Researcher: A methionine lies in the middle of a patch of strands on this target, the gp53-like domain-containing protein of Pseudomonas aeruginosa. The binder is a helical minibinder of 76 residues.

Target: CQSGVWQQLGAGDLAVFGDDGYTKLPSGLIIQWGSKAVSGAAVTTVPLPMCFPIRLFSATASLEIAGYAGNASERYISGSSNCSITFTTYNNIGRVAYMAIGY

Starting binder: SEWQELMRAFRKMIKKPNPKEMKEDIKAFLEMIEDMLDELEESDEDSEEDREDREHLEMMKEATKEMLELIEEYAS

Predicted starting complex, target first:
């Protein structure tokens, strides 16, 4: 019910909605999103909600915590694969949110 | 930052239960992407970071346009 729009558009079994999820578009593009708790200097690899069948094309990430200043570039993503994103954080405490696009 | 705002707008958009509300959020999100792309085009910098940002925004723009087409068909 909370994610019914995509299911009614015929994307139901092609999508998982929630705080972490994905949706497959008719063109073959796939958008995935999620977040991960981080604490201080770390290298963290998180699984994507699904593996991109061909490749992860691009991704971005940012801090979600209100009032915590990140630098302007916010380049937390240090690696990726079809099935995962790797974050490198320095002195950040909070959650890193990501958005990934591929096919 | 602009990326934090874009990320927040994206996450708000995908959680809307009402197609008319989601449609308006999709339009606003697309506008944010276009604004950020315009700002990158005005920059004289030719860094790899700017090129990566542009590529991501162009991909998100195409995906967002497709989402808008779907929701407009559903909501009409």
């Amino acid at each position: 019910c909370q994610s019914g729009v995509w299911q009614q558009l015929g994307a139901g079994d092609l999508a998982v909605f929630g705080d972490d999820g994905y949706t497959k578009l008719p063109s073959g593009l796939i958008i995935q999103w999620g977040s991960k708790a981080v604490s201080g200097a770390a290298v963290t690899t998180v699984p994507l909600p699904m593996c991109f069948p061909i490749r992860l094309f691009s991704a971005t990430a940012s801090l979600e915590i209100a009032g915590y200043a990140g630098n302007a570039s916010e380049r937390y993503i240090s690696g990726s694969s079809n099935c995962s994103i790797t974050f490198t954080t320095y002195n950040n405490i909070g959650r890193v949110a990501y958005m990934a696009i591929g096919y | 930052s602009e990326w934090q705002e874009l990320m927040r707008a994206f996450r708000k958009m995908i959680k809307k239960p009402n197609p008319k509300e989601m449609k308006e959020d999709i339009k606003a999100f697309l506008e944010m992407i276009e604004d950020m792309l315009d700002e990158l085009e005005e920059s004289d910098e030719d860094s790899e970071e700017d090129r990566e940002d542009r590529e991501h925004l162009e991909m998100m723009k195409e995906a967002t346009k497709e989402m808008l087409e779907l929701i407009e068909e559903y909501a009409s």

How do they meet?

Modeller: That methionine is the target's Met99, flanked by Ile31, Trp33 and Ile101. The binder covers this hydrophobic patch with helices 1 and 3. Every structure and effect on binding here is a computer prediction, with nothing measured.

Researcher: The first trial mutates helix 3 of the binder: Ala63Met+Glu66Thr. What happens?

Modeller: It is expected to reduce affinity sharply. Ala63 rests against the target's Ile31, and Glu66 hydrogen-bonds to the target's Ser27. The variant has no reliable docked position. Methionine may crowd a tight spot, or threonine may fall short of the serine.

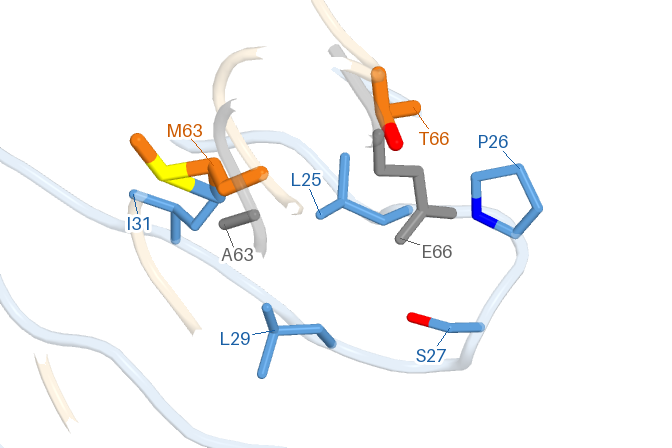
Ala63Met+Glu66Thr near the target's Ile31 and Ser27, with old side chains gray, new ones orange and target residues blue. These views use one predicted model apiece and draw its polar contacts as dashes; the text follows the consensus of the predictions, so the two can differ.

Researcher: And Arg11Pro+Lys16Ile+Asp50Arg?

Modeller: Far less likely to bind, by the model. Arg11, in helix 1, forms a salt bridge with the target's Glu64 and hydrogen-bonds to its Asp19 backbone; the other two lack stable contacts. The variant's placement is uncertain. Proline plausibly disrupts the helix, though it is not tested alone.

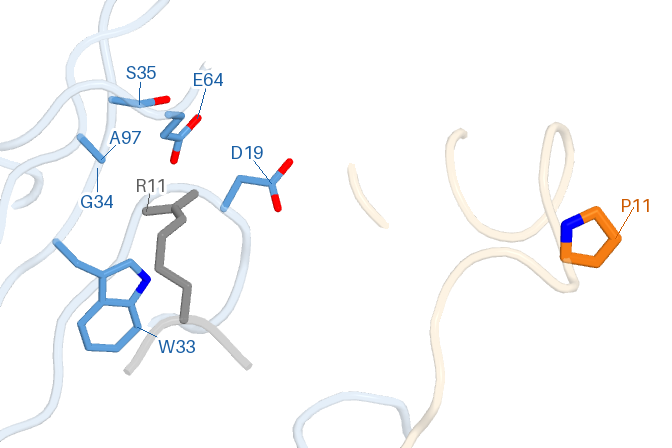
Arg11Pro overlaid on the earlier pose, near the target's Asp19 and Glu64.

Researcher: What about Met22Lys, in helix 2?

Modeller: It is expected to help, and becomes the baseline. Methionine lies against the target's Val5 and Trp6, while lysine meets Phe17 instead. Its long chain may pack there with the charge left in water.

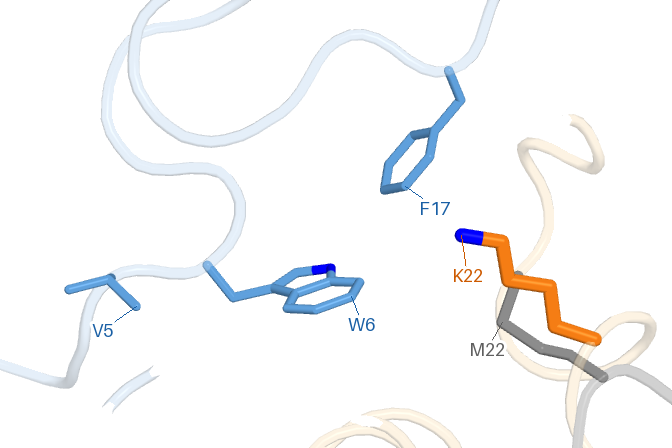
Met22Lys with the target's Val5, Trp6 and Phe17.

Researcher: How does Ser1Ala+Ile14Arg+Lys22Glu+Glu66Asp compare?

Modeller: It is expected to hurt badly. In the baseline, these binder positions touch the target's Glu74, Trp33, Phe17 and Ser27, respectively. The variant cannot be placed with confidence. Arginine may suit the hydrophobic slot on helix 1 poorly, but any of the mutations could contribute.

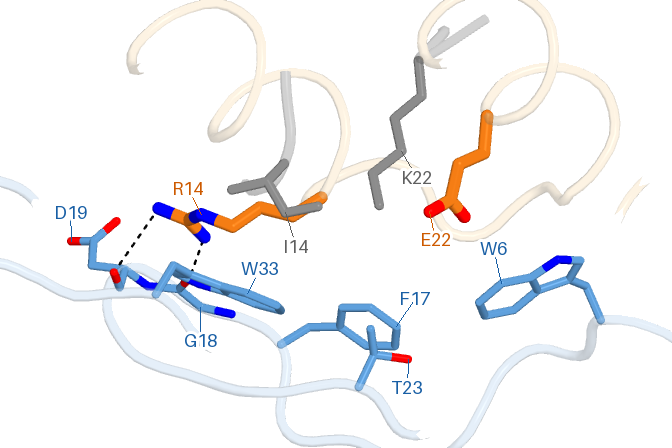
Ile14Arg and Lys22Glu near the target's Trp33 and Phe17.

Researcher: And Met7Trp+Arg11Glu+Glu49Asp+Asp53Gln?

Modeller: That is expected to reduce affinity. Trp7, in helix 1, still covers the target's Met99 but gives up Thr60 and Ala61. Glu11 loses the salt bridge to the target's Glu64, and positions 49 and 53 of helix 3 release the target's Arg75. The lost charge pairing is a plausible cause.

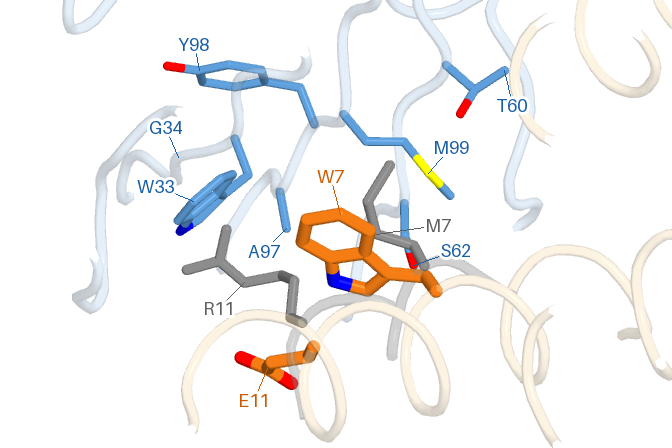
Met7Trp and Arg11Glu by the target's Trp33, Thr60 and Met99.

Researcher: What does Met60Lys do?

Modeller: The binder becomes much less likely to bind, by the model. Met60, in helix 3, sits on the target's Met99 and Ile101, and with lysine no dependable complex emerges. Burying a charge among those hydrophobic side chains is probably too costly.

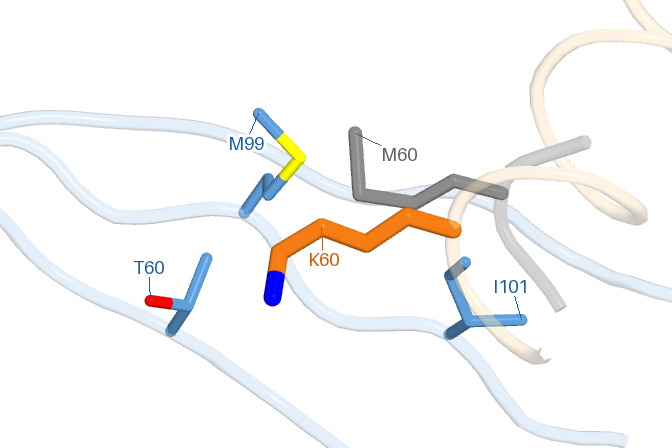
Met60Lys overlaid on the earlier pose, facing the target's Met99 and Ile101.

Researcher: And Met7Asp+Arg11Lys?

Modeller: No real change in affinity is expected, so the baseline stays. Asp7 gives up methionine's packing and lies near the target's like-charged Glu64. Lys11 keeps the salt bridge to Glu64 and leans on the target's Trp33. New packing by the binder's Gln4, Leu6 and Ile14 may compensate, but the contacts do not fully explain this tolerance.

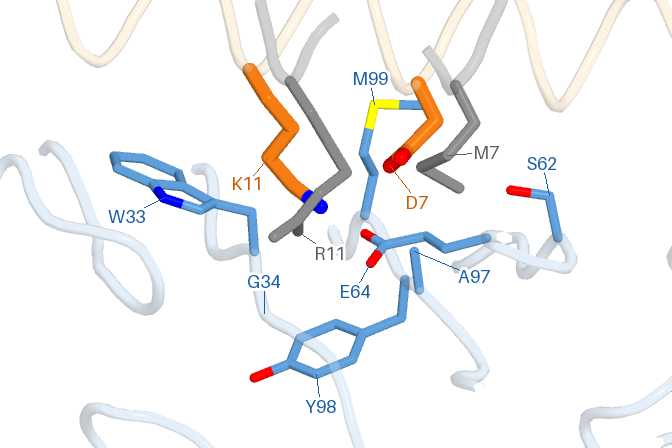
Met7Asp+Arg11Lys near the target's Trp33, Glu64 and Met99.

Researcher: What about Met7Phe+His56Phe?

Modeller: The pair is expected to enhance affinity and is carried forward. Phe7 keeps methionine's target partners, Thr60, Ala61 and Ala97 through Met99, and adds Ser62. Phe56, in helix 3, gives up histidine's hydrogen bond to the target's Ser58 but covers the same surface, including Met99 and Ile101. Flat nonpolar rings probably suit these strands, though neither can take sole credit.

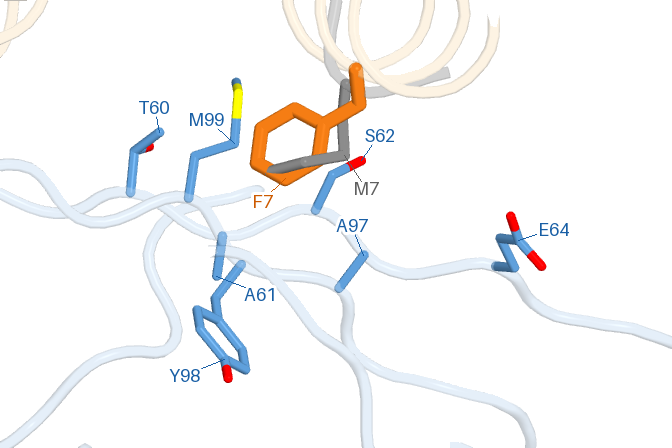
Met7Phe against the target's Thr60, Ser62 and Met99.

Researcher: And Glu58Lys, in helix 3?

Modeller: It is expected neither to help nor to hurt, and is not kept. Neither side chain holds a contact with the target. A salt bridge from the binder's Glu52 to the target's Arg75 disappears without apparent cost.

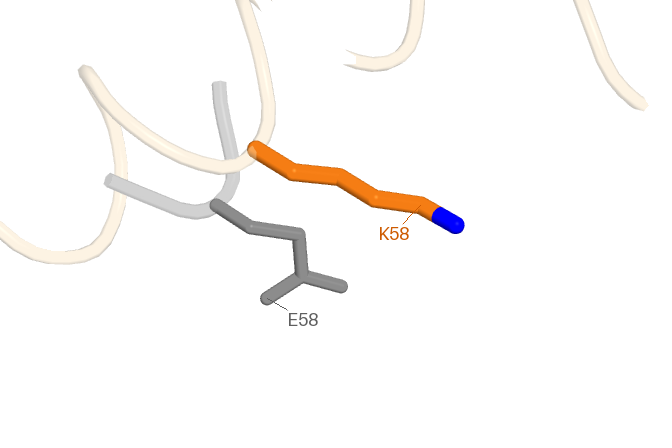
Glu58Lys, with no target residue close enough to draw.

Researcher: How about Gln4Met+Leu6Met+Phe56Ile+Ala63Glu?

Modeller: A large drop in affinity is expected. In helix 1, Gln4 hydrogen-bonds to the target's Leu63 backbone and Leu6 grazes Met99. The variant has no trustworthy pose. Removing the Phe56 ring or pushing a charge against the target's Ile31 could each be responsible.

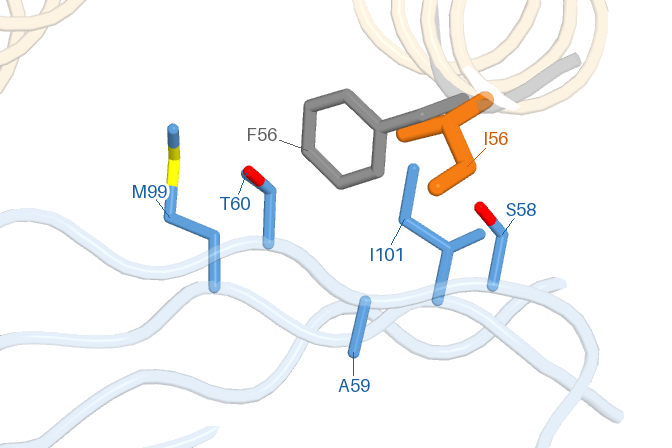
Phe56Ile overlaid on the earlier pose, above the target's Thr60, Met99 and Ile101.

Researcher: And Glu2Asp+Lys15Arg+Glu55Tyr+Glu62Ile?

Modeller: More likely to bind, by the model, so all four enter the baseline. In helix 3, Tyr55 extends glutamate's contact with the target's Phe57 to Ser58, and Ile62 newly brushes the target's Leu29. In helix 1, position 2 stays free, while Arg15 only grazes the target's Asp19, where lysine has a salt bridge. The added nonpolar coverage may explain the gain.

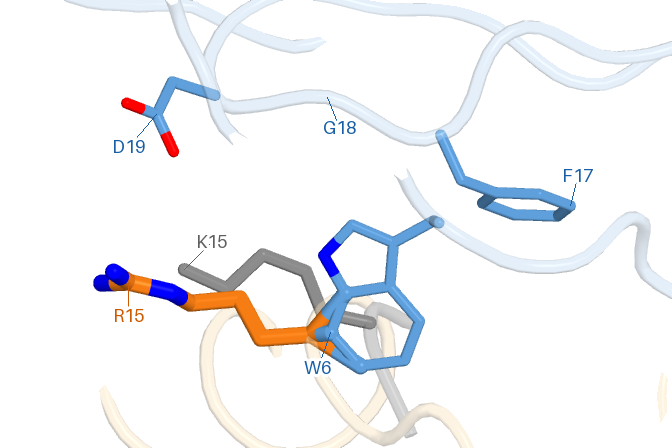
Lys15Arg near the target's Gly18 and Asp19.

Researcher: What about Ser1Met+Met59Leu?

Modeller: Predicted affinity holds level, and the baseline stands. The binder's N-terminal residue loses its hydrogen bond to the target's Glu74. Leu59, in helix 3, fits against the target's Phe57 and Ile101 as methionine does.

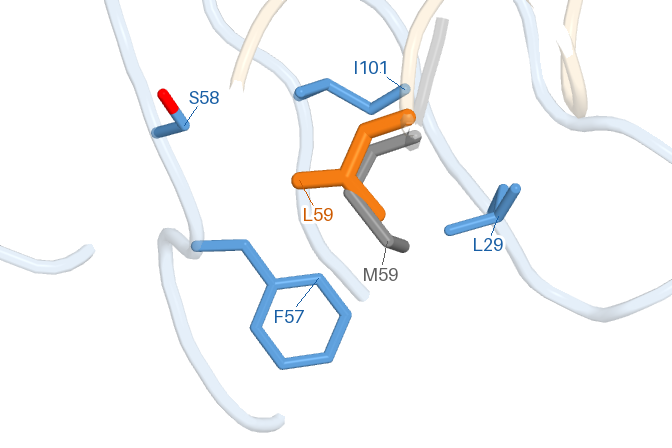
Met59Leu beside the target's Phe57 and Ile101.

Researcher: And Ser1Met alone?

Modeller: It is about as likely to bind, by the model, and is set aside. Methionine trades the bond to the target's Glu74 for a glancing touch on Asn71, suggesting that bond matters little.

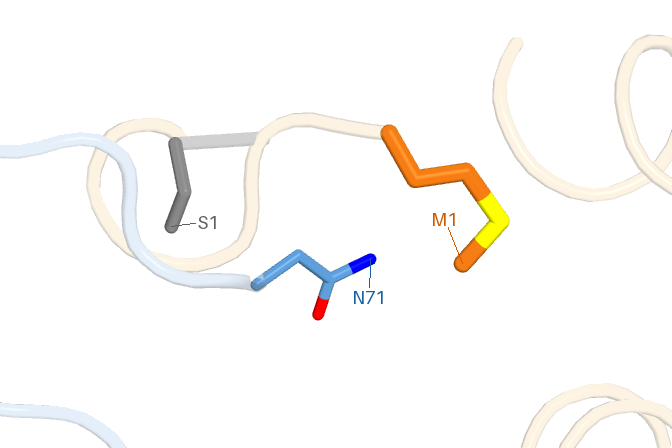
Ser1Met near the target's Asn71, with the old binder overlaid on the new pose.

Researcher: How does Lys22Glu+Phe29Leu+Glu66Lys+Leu70Val fare?

Modeller: It is expected to hurt severely. Glu22 gains hydrogen bonds to the backbone of the target's Val5 and Trp6, and Val70, in helix 3, keeps the target's Pro26 and adds Val5. However, Leu29, in helix 2, loses a faint contact with the target's Met99, and Lys66 loses the hydrogen bonds to its Ser27. That last loss may outweigh the gains.

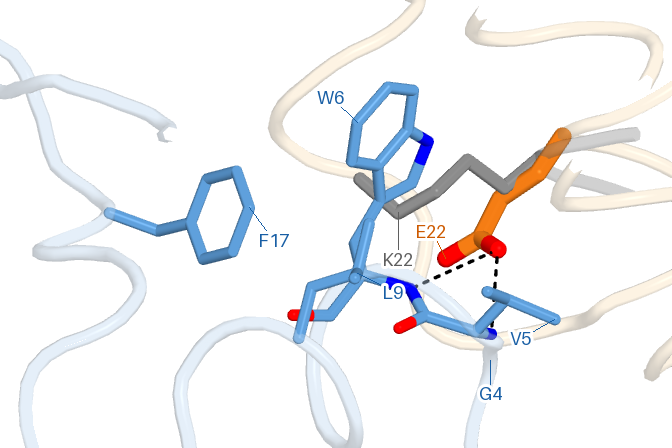
Lys22Glu by the target's Val5 and Trp6.

Researcher: And Leu70Glu?

Modeller: It is expected to leave affinity about the same, so the baseline remains. Glutamate rests on the target's Pro26 just as leucine does, probably with its charge exposed.

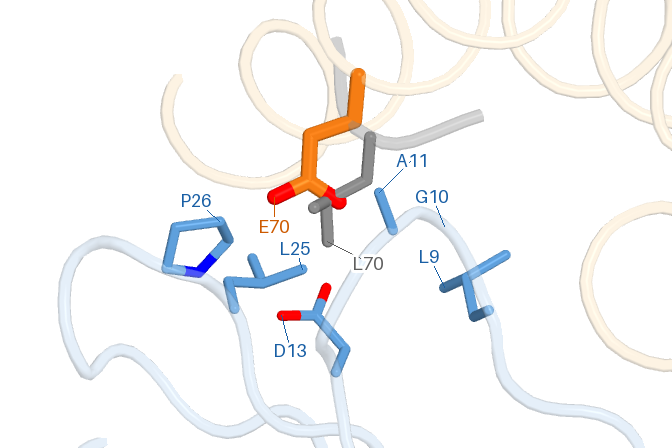
Leu70Glu next to the target's Leu25 and Pro26.

Researcher: What about Ser1Met+Trp3Met+Met59Leu?

Modeller: No appreciable help or harm is expected, and it is not adopted. Met1 is free, and Leu59 preserves the old packing. Met3, in helix 1, keeps tryptophan's contact with the target's Thr60 but loses Glu74, so the large ring seems dispensable.

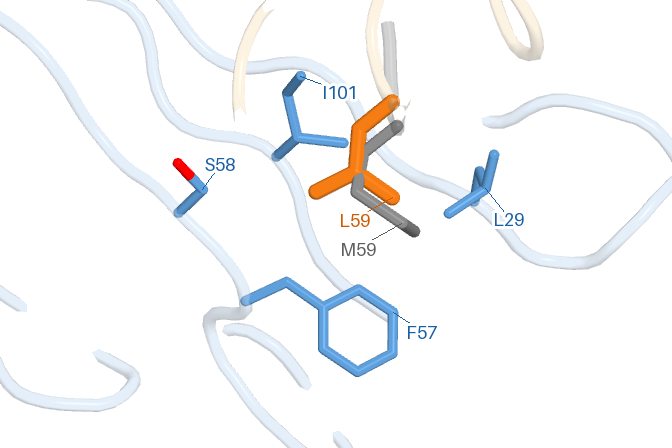
Met59Leu with the target's Leu29, Phe57 and Ile101.

Researcher: And Gln4Ser+Met59Leu+Leu70Glu?

Modeller: This combination is expected to enhance affinity and becomes the baseline. Ser4 hydrogen-bonds to the target's Ser62, replacing glutamine's bond to the Leu63 backbone. Leu59 keeps its partners, and Glu70 adds the target's Gln7 to Pro26. The binder shifts, and its Arg15 bonds to the target's Gly18 backbone. Since the other two mutations appear in neutral trials, Ser4 may matter most, but it is never isolated.

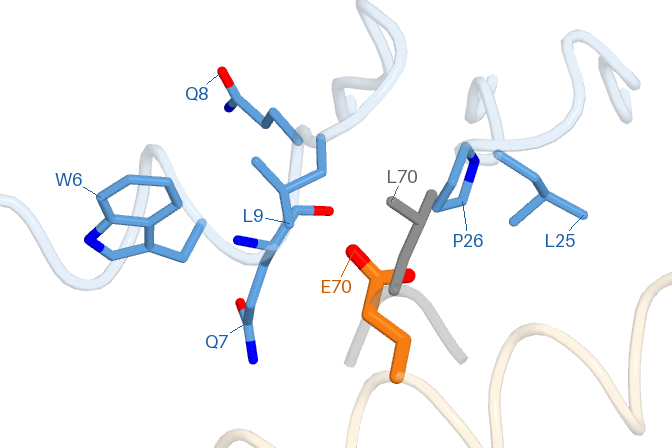
Leu70Glu near the target's Gln7 and Pro26.

Researcher: Which design is best overall?

Modeller: That last one. It has a confidently predicted interface and is far more likely to bind than the start, by the model.

Final binder: SDWSELFRAFRKMIRKPNPKEKKEDIKAFLEMIEDMLDELEESDEDSEEDREDRYFLELMKIATKEMLEEIEEYAS

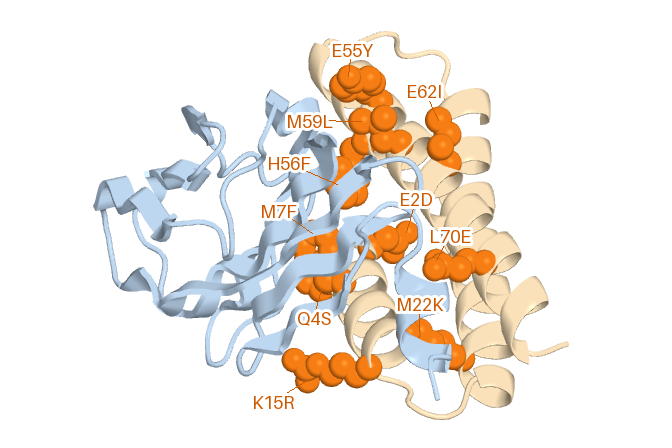
The final complex, with the target pale blue, the binder pale orange and side chains that differ from the start as orange spheres.

Researcher: So what does this target want from a binder?

Modeller: The predictions favor a nonpolar cover over the target's Ile31, Trp33, Phe57, Met99 and Ile101. The binder supplies it with phenylalanines at 7, 10 and 56, Ile14, Tyr55, leucine or methionine at 59, Met60 and a small Ala63. Around that, they favor polar partners: Ser4 for the target's Ser62, Arg15 for Asp19, Asp53 for Arg75 and Glu66 for Ser27, plus arginine or lysine at binder position 11 and lysine at 22. Binder positions 1, 58 and 70 look tolerant.

The clearest thing to avoid is lysine at 60, although position 7 accepts a charge in one pairing. Proline in helix 1, bulk or charge at 63, and replacing Glu66 also accompany large predicted losses, but only alongside other mutations.